The target is a bacterial tautomerase cis-CaaD-like domain-containing protein.

Target sequence: MIEFLCTVQEGCIPENMREELESAIEKTSISILGSAKGPFSISWTEIPRDFGFRGGKPTTTSHVRGQIPDGCDSETRERLMKEIGARWYDITGQTEDELIVAARDEGWKGNTITSS

Starting minibinder: MTRNERLAKLADKLLEDFKEAVGDPELTIETVVFLFDPKNGKVYVAPAGDYAKKVVIIKVIENLN

The predicted pose of the binder on its target:
């Protein structure tokens, strides 16, 4: 299973760009991870304009959160994130200051904070 | 106080709590983006800038009241 959740702010990513972004993320994921990794899905969450914050100031940052199968080494994961970022930039013009891409495998336990 | 000012103060409070929980001195106000979703009461917390290069962590915090 390869899943992505894209969280964007109202008015920043038009509907026609979303279809293009979905295609680009899917193609990149298949190219880097392989088609045998199971089904691919993307979902979108839209939050109100000015509801994102960095350094106490509003930001238009978009957030691409990926969940990928276990067994992906760090080089492959980094390449996946970089390629998705490049395709996102090509389509939307959002750069590193306006885009966060993350890919975490199912078994990842890094700096996780458990909430009750 | 405006809505943006209230959200900015909430983000600062969340950052302090997140710093205490993680215990990572490299976690600063500049290294985290908070995306508030009022529709379902979630806050997406994502590393940014140089911190994002070191840590691939995305946290969803529910019911932040």
């Amino acid at each position: 299973m390869i899943e992505f959740l894209c969280t964007v702010q109202e008015g920043c990513i038009p509907e026609n760009m979303r279809e293009e972004l979905e295609s680009a993320i899917e193609k990149t994921s298949i190219s880097i991870l392989g088609s045998a990794k199971g089904p691919f899905s993307i979902s979108w969450t839209e939050i109100p304009r000015d509801f994102g914050f960095r350094g106490g100031k509003p930001t238009t940052t978009s957030h691409v959160r990926g969940q990928i199968p276990d067994g992906c080494d760090s080089e492959t994961r980094e390449r996946l994130m970089k390629e998705i970022g490049a395709r996102w930039y090509d389509i939307t013009g959002q750069t590193e200051d306006e885009l966060i891409v993350a890919a975490r495998d199912e078994g990842w336990k890094g700096n996780t904070i458990t909430s009750s | 106080m405006t809505r943006n000012e209230r959200l900015a103060k909430l983000a600062d409070k969340l950052l302090e709590d997140f710093k205490e929980a993680v215990g990572d001195p490299e976690l600063t106000i500049e290294t985290v983006v908070f995306l508030f979703d009022p529709k379902n009461g979630k806050v997406y917390v994502a590393p940014a800038g140089d911190y994002a290069k070191k840590v691939v962590i995305i946290k969803v915090i529910e019911n932040l009241n």

All structures and binding outcomes here are predictions, with no experimental measurements behind them.

Trial 1 takes the starting binder as the baseline and changes glutamate 30 to aspartate, at a loop position that grazes target Arg54. Computed binding is essentially unchanged, and the baseline stays. Asp30 brushes target Arg54 and Gly55, so either acid seems adequate for this marginal contact.

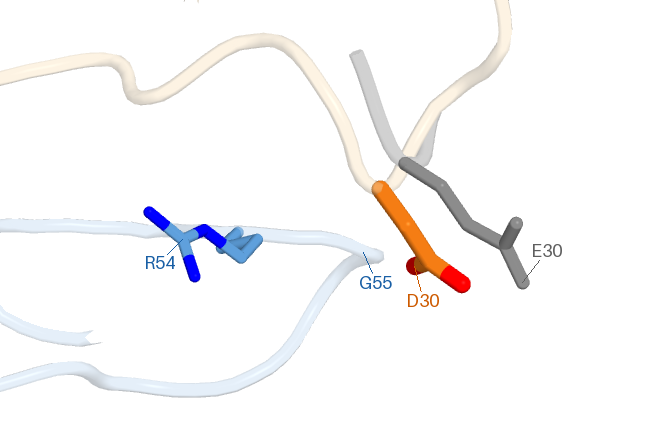
Glutamate 30 to aspartate near target Arg54 and Gly55, with the old side chain gray, the new one orange and target residues blue. Throughout, dashed lines are the polar contacts of just the one model drawn; only those that persist from model to model count as bonds in the text.

Trial 2 changes the same glutamate 30 to tryptophan, again beside target Arg54. Predicted affinity is far lower. No reliable complex emerges, but a bulky ring may fit this loop poorly where smaller acids are tolerated.

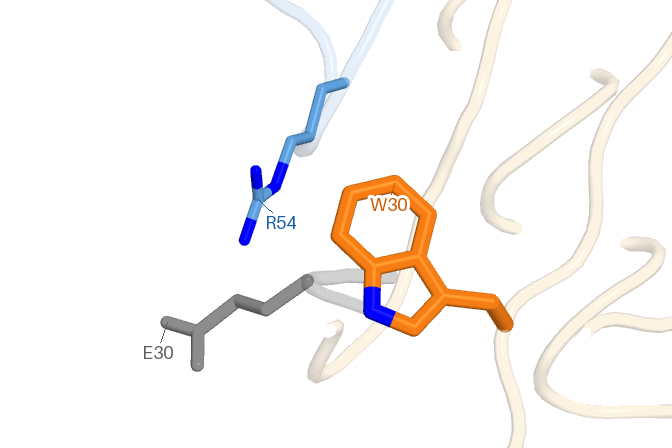
Glutamate 30 to tryptophan, overlaid on the baseline pose, with target Arg54.

Trial 3 combines leucine 35 to tyrosine, aspartate 37 to histidine and glycine 49 to glutamine. On the binder's first strand, Leu35 rests against target Thr7, Ile47 and His63, and Asp37 against Ile47; binder loop residue Gly49 has no lasting contact. The variant is far less likely to bind, by the model. Its placement is uncertain, and crowding along the strand is only one possible cause.

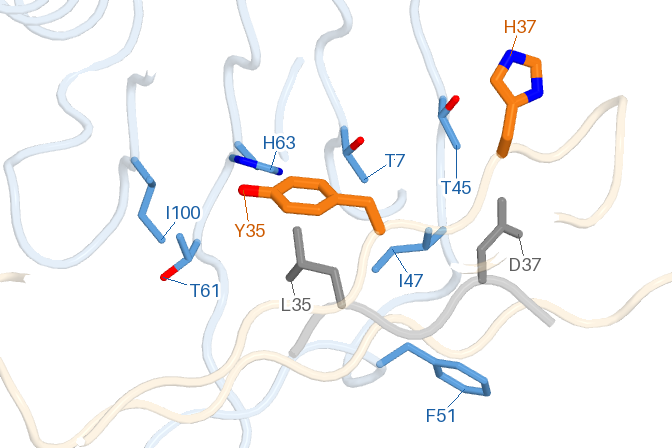
Leucine 35 to tyrosine and aspartate 37 to histidine, overlaid on the baseline pose, with target Thr7, Thr45, Ile47, Phe51, Thr61, His63 and Ile100.

Trial 4 changes arginine 3 to tryptophan, where the binder's first helix meets target Phe51. The calculation has no real preference, so arginine stays. Trp3 also lies against Phe51, suggesting that an aromatic face can replace arginine's long side chain.

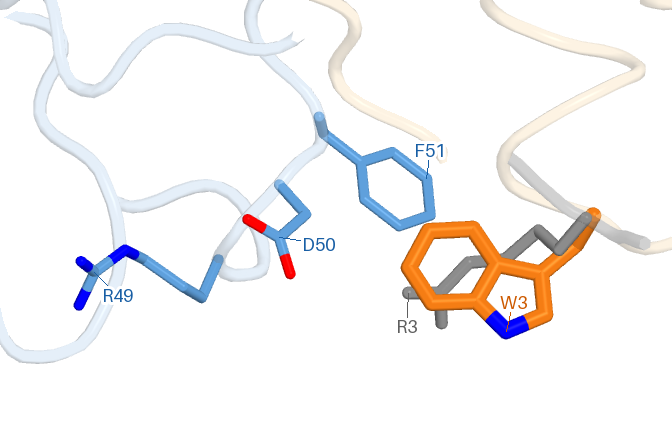
Arginine 3 to tryptophan, with target Arg49, Asp50 and Phe51.

In trial 5, the edit is valine 32 to threonine, at a first-strand position skimming target Phe53 and Arg54. Predicted affinity holds level, and the edit is set aside. Threonine keeps the same light contacts, probably because it shares valine's branched shape. Elsewhere, binder Asp17 gains a hydrogen bond to target Ser115, without evident benefit.

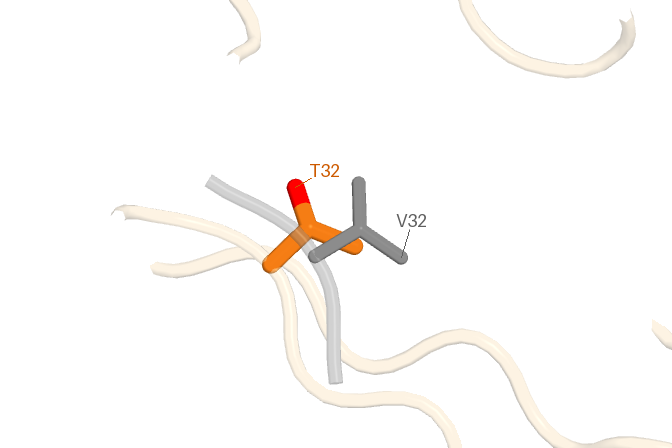
Valine 32 to threonine, with no target residue near enough to draw.

Trial 6 makes three edits: alanine 8 to leucine, phenylalanine 34 to tyrosine and isoleucine 58 to arginine. Helical Ala8 grazes target Phe53 and Gly56, first-strand Phe34 pairs its backbone with target Phe53, and third-strand Ile58 contacts target His63, Arg65 and Ala102. Computed binding drops sharply, leaving no dependable structure. A positive charge near target Arg65 could be unfavorable, though this trial cannot separate the edits.

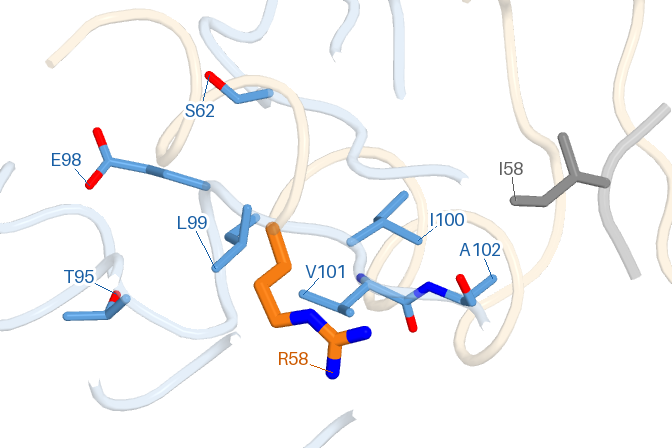
Isoleucine 58 to arginine, overlaid on the baseline pose, with target Ser62, Thr95, Glu98, Leu99, Ile100, Val101 and Ala102.

Trial 7 changes aspartate 37 to methionine, on the first strand against target Ile47. The calculation strongly disfavors it and settles on no clear binding mode. A hydrophobic side chain might seem a natural partner for isoleucine, so the contacts do not explain this result.

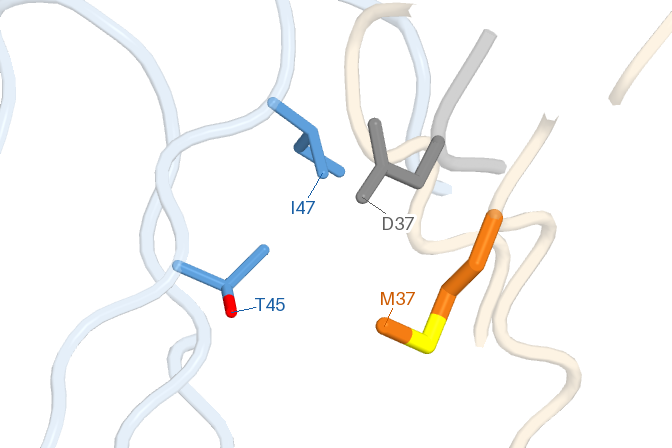
Aspartate 37 to methionine, overlaid on the baseline pose, with target Thr45 and Ile47.

Trial 8 tests alanine 8 to leucine alone, where the helix just reaches target Phe53 and Gly56. This variant outperforms in silico and becomes the baseline. Leu8 now nestles against both residues, probably filling space that alanine leaves open, although contacts also shift elsewhere. The loss in trial 6 therefore seems to involve its other edits.

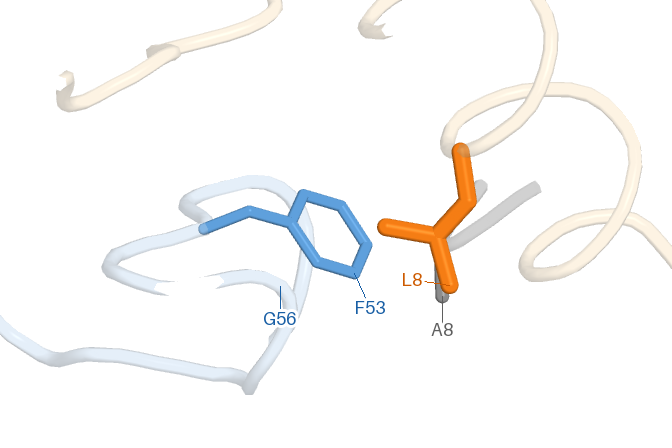
Alanine 8 to leucine, with target Phe53 and Gly56.

Trial 9 combines asparagine 4 to glutamate, leucine 8 to methionine and lysine 59 to tryptophan. In the helix, Asn4 brushes target Asp50 and Phe53, while Leu8 covers target Phe53 and Gly56; third-strand Lys59 meets target Ile113 and Ser115. Predicted affinity is lower. Glu4 contacts target Phe53 and Pro58, Met8 keeps leucine's partners, and Trp59 trades target Ser115 for Asn111. These contacts identify no clear culprit.

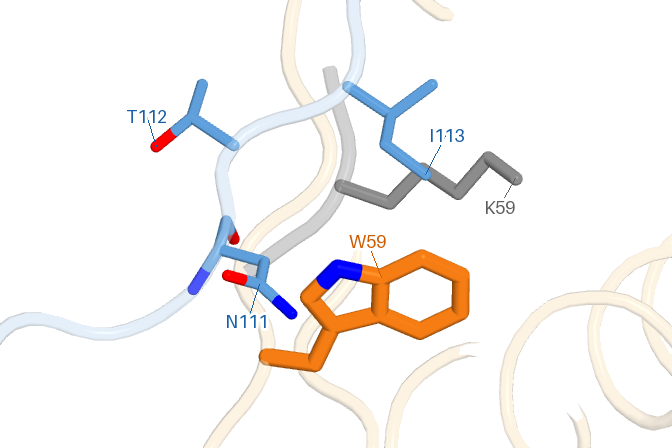
Lysine 59 to tryptophan, with the old binder overlaid on the new pose beside target Asn111, Thr112 and Ile113.

Trial 10 changes leucine 8 to histidine, tyrosine 51 to glutamine and isoleucine 57 to tryptophan. Leu8 sits on target Phe53 and Gly56, loop residue Tyr51 on target Met81, and third-strand Ile57 on target Trp108 and Ile113. The variant underperforms in silico. His8 retains only Gly56, Gln51 has no stable partner, and Trp57 merely grazes Trp108. Lost hydrophobic packing at any of these sites could be responsible.

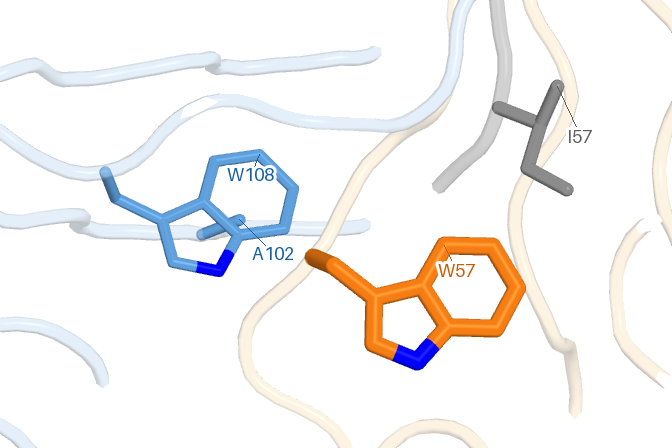
Isoleucine 57 to tryptophan, with the old binder overlaid on the new pose beside target Ala102 and Trp108.

Trial 11 brings together valine 32 to threonine, alanine 46 to serine and lysine 53 to glutamate. Val32 skims target Phe53, Arg54 and Gly55, second-strand Ala46 touches target Ile100, and binder loop residue Lys53 has no regular partner. Computed binding goes up greatly, and all three edits enter the baseline.

Thr32 forms a backbone hydrogen bond with target Gly55, Ser46 hydrogen-bonds to target His63, and Glu53 lightly contacts target Arg77, Ala102, Ala103 and Arg104. Added hydrogen bonds and an acid near arginines plausibly help. No single edit can take the credit, and Thr32 alone is neutral in the starting design.

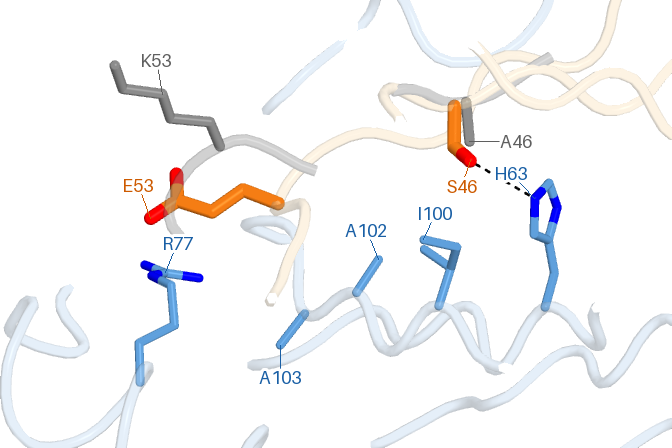
Lysine 53 to glutamate and alanine 46 to serine, with the old binder overlaid on the new pose beside target His63, Arg77, Ile100, Ala102 and Ala103.

Trial 12 changes phenylalanine 36 to tryptophan, tyrosine 44 to tryptophan and leucine 64 to arginine. First-strand Phe36 lies against target Phe51 and Phe53 and pairs with the Phe51 backbone. Second-strand Tyr44 meets target Thr7, and loop residue Leu64 brushes target Phe51. By the model, binding is much less likely, with no trustworthy placement. The larger rings may overcrowd the interface, though the added charge could also matter.

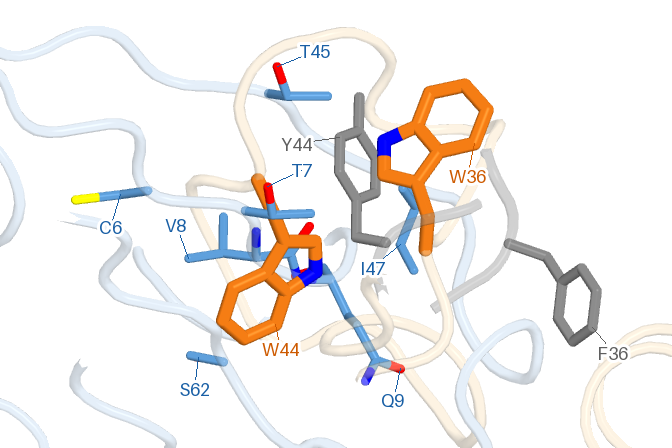
Tyrosine 44 to tryptophan and phenylalanine 36 to tryptophan, overlaid on the baseline pose, with target Cys6, Thr7, Val8, Gln9, Thr45, Ile47 and Ser62.

Trial 13 combines arginine 3 to asparagine, phenylalanine 36 to leucine and alanine 48 to tyrosine. Arg3 hydrogen-bonds to the target's Asp50 backbone and touches its Phe51, Phe36 spans target Phe51 and Phe53, and loop residue Ala48 abuts target Arg54. Predicted affinity falls steeply, and the complex is poorly defined. Reduced aromatic packing or a crowded loop could each contribute.

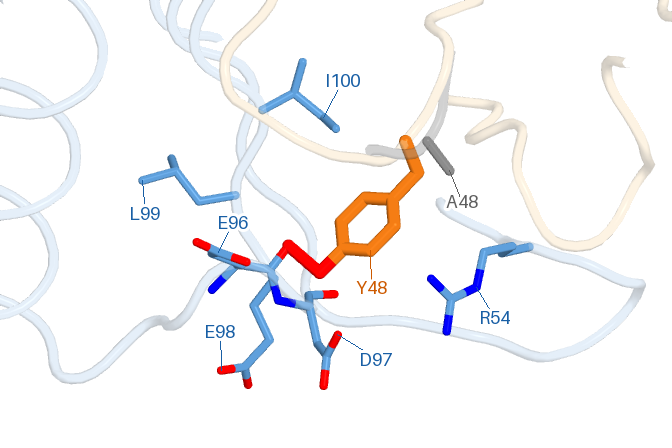
Alanine 48 to tyrosine, with target Arg54, Glu96, Asp97, Glu98, Leu99 and Ile100.

Trial 14 changes the binder's aspartate 50 to alanine, at a loop position without a consistent target contact. The calculation favors the edit, which joins the baseline. Ala50 rests on target Glu96 and makes a backbone hydrogen bond with target Val101, while binder Tyr51 gains packing and a hydrogen bond with Glu96. Removing a negative charge probably lets the loop approach this acidic residue.

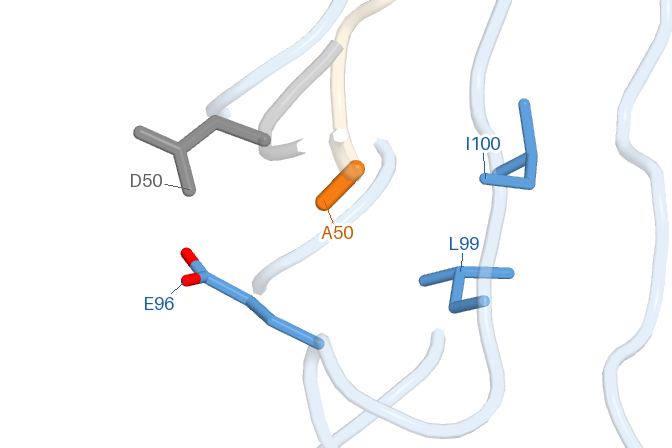
Aspartate 50 to alanine, with target Glu96, Leu99 and Ile100.

Trial 15 changes arginine 3 to lysine, where the helix engages target Phe51 and the Asp50 backbone. The two perform about equally in silico, so arginine remains. Lysine preserves both interactions, as might be expected of another long, positive side chain.

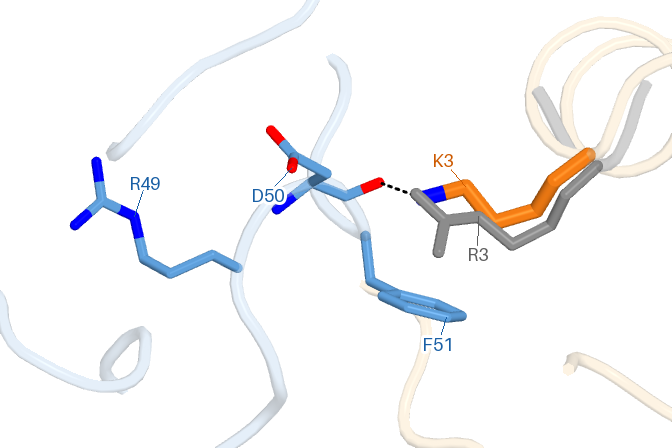
Arginine 3 to lysine, with target Arg49, Asp50 and Phe51.

In trial 16, the edit is valine 55 to glutamate, in a loop seated against target His63, Arg65 and Ala102. Computed binding goes far down, and no credible arrangement results. Despite the nearby arginine, burying a charge in place of a compact hydrophobic group is probably costly.

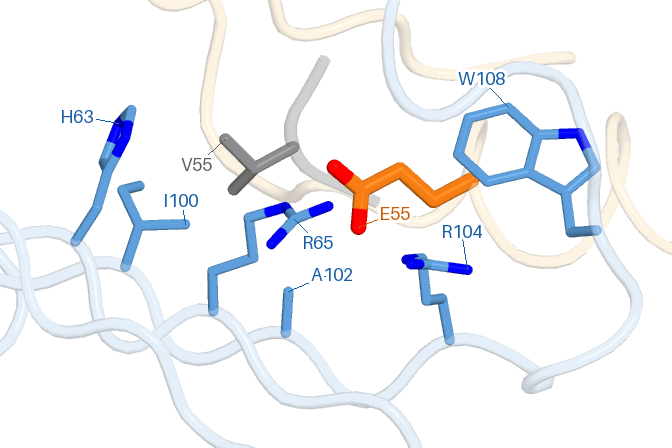
Valine 55 to glutamate, overlaid on the baseline pose, with target His63, Arg65, Ile100, Ala102, Arg104 and Trp108.

Trial 17 changes proline 38 to glutamate, in a loop touching target Pro48 and Phe51. Predicted affinity is much lower. Glu38 keeps Phe51 but loses Pro48, suggesting that proline's ring supplies both nonpolar packing and a useful loop shape.

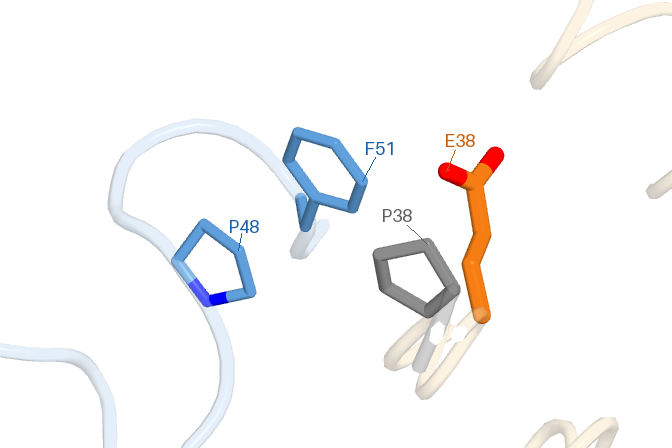
Proline 38 to glutamate, with target Pro48 and Phe51.

Trial 18 changes arginine 3 to isoleucine, at the helix contact with target Asp50 and Phe51. The variant underperforms in silico. Ile3 loses the hydrogen bond and scarcely reaches Phe51, and binder Ser46 loses its bond to target His63. Since tryptophan and lysine are both tolerated here, poor reach toward Phe51 is a likelier cause than lost charge.

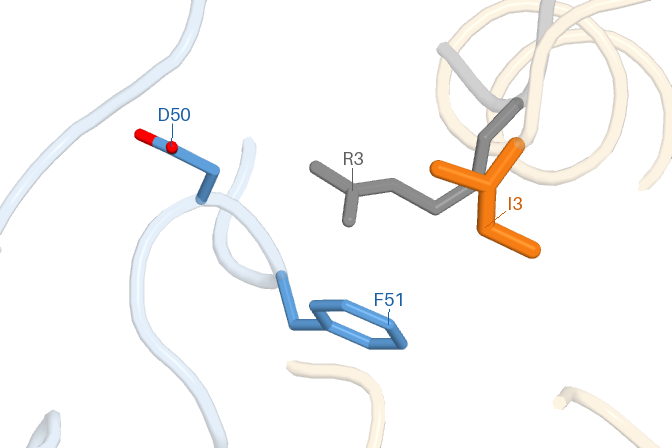
Arginine 3 to isoleucine, with target Asp50 and Phe51.

The best design overall comes from trial 14, with far higher predicted affinity than the start and a confidently modelled interface. It carries alanine 8 to leucine, valine 32 to threonine, alanine 46 to serine, aspartate 50 to alanine and lysine 53 to glutamate.

Final sequence: MTRNERLLKLADKLLEDFKEAVGDPELTIETTVFLFDPKNGKVYVSPAGAYAEKVVIIKVIENLN

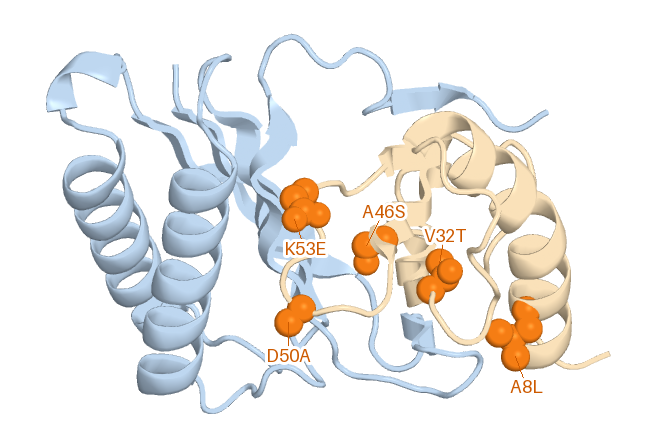
The whole final complex, with the target pale blue, the binder pale orange and side chains that differ from the start as orange spheres.

For this target, the predictions favor a binder that covers target Phe51 and Phe53 with hydrophobic side chains: Leu7, Leu8, Phe36 and Pro38, supported by a long or aromatic residue at position 3. Backbone hydrogen bonds join binder positions 32, 34 and 36 to that same target segment, and positions 57 and 59 to the target's tail. Binder Leu35 and Val55 supply nonpolar packing around target His63. The calculations also favor small, uncharged Ala50 beside target Glu96 and, as a group, polar Thr32, Ser46 and Glu53.

The single edits to avoid, by the model, are tryptophan at binder position 30, methionine in place of Asp37, glutamate at 38 or 55, and isoleucine at 3. Larger side chains at 35, 36, 44, 48 and 57, and arginine at 58, also look risky, though that evidence comes only from combined edits.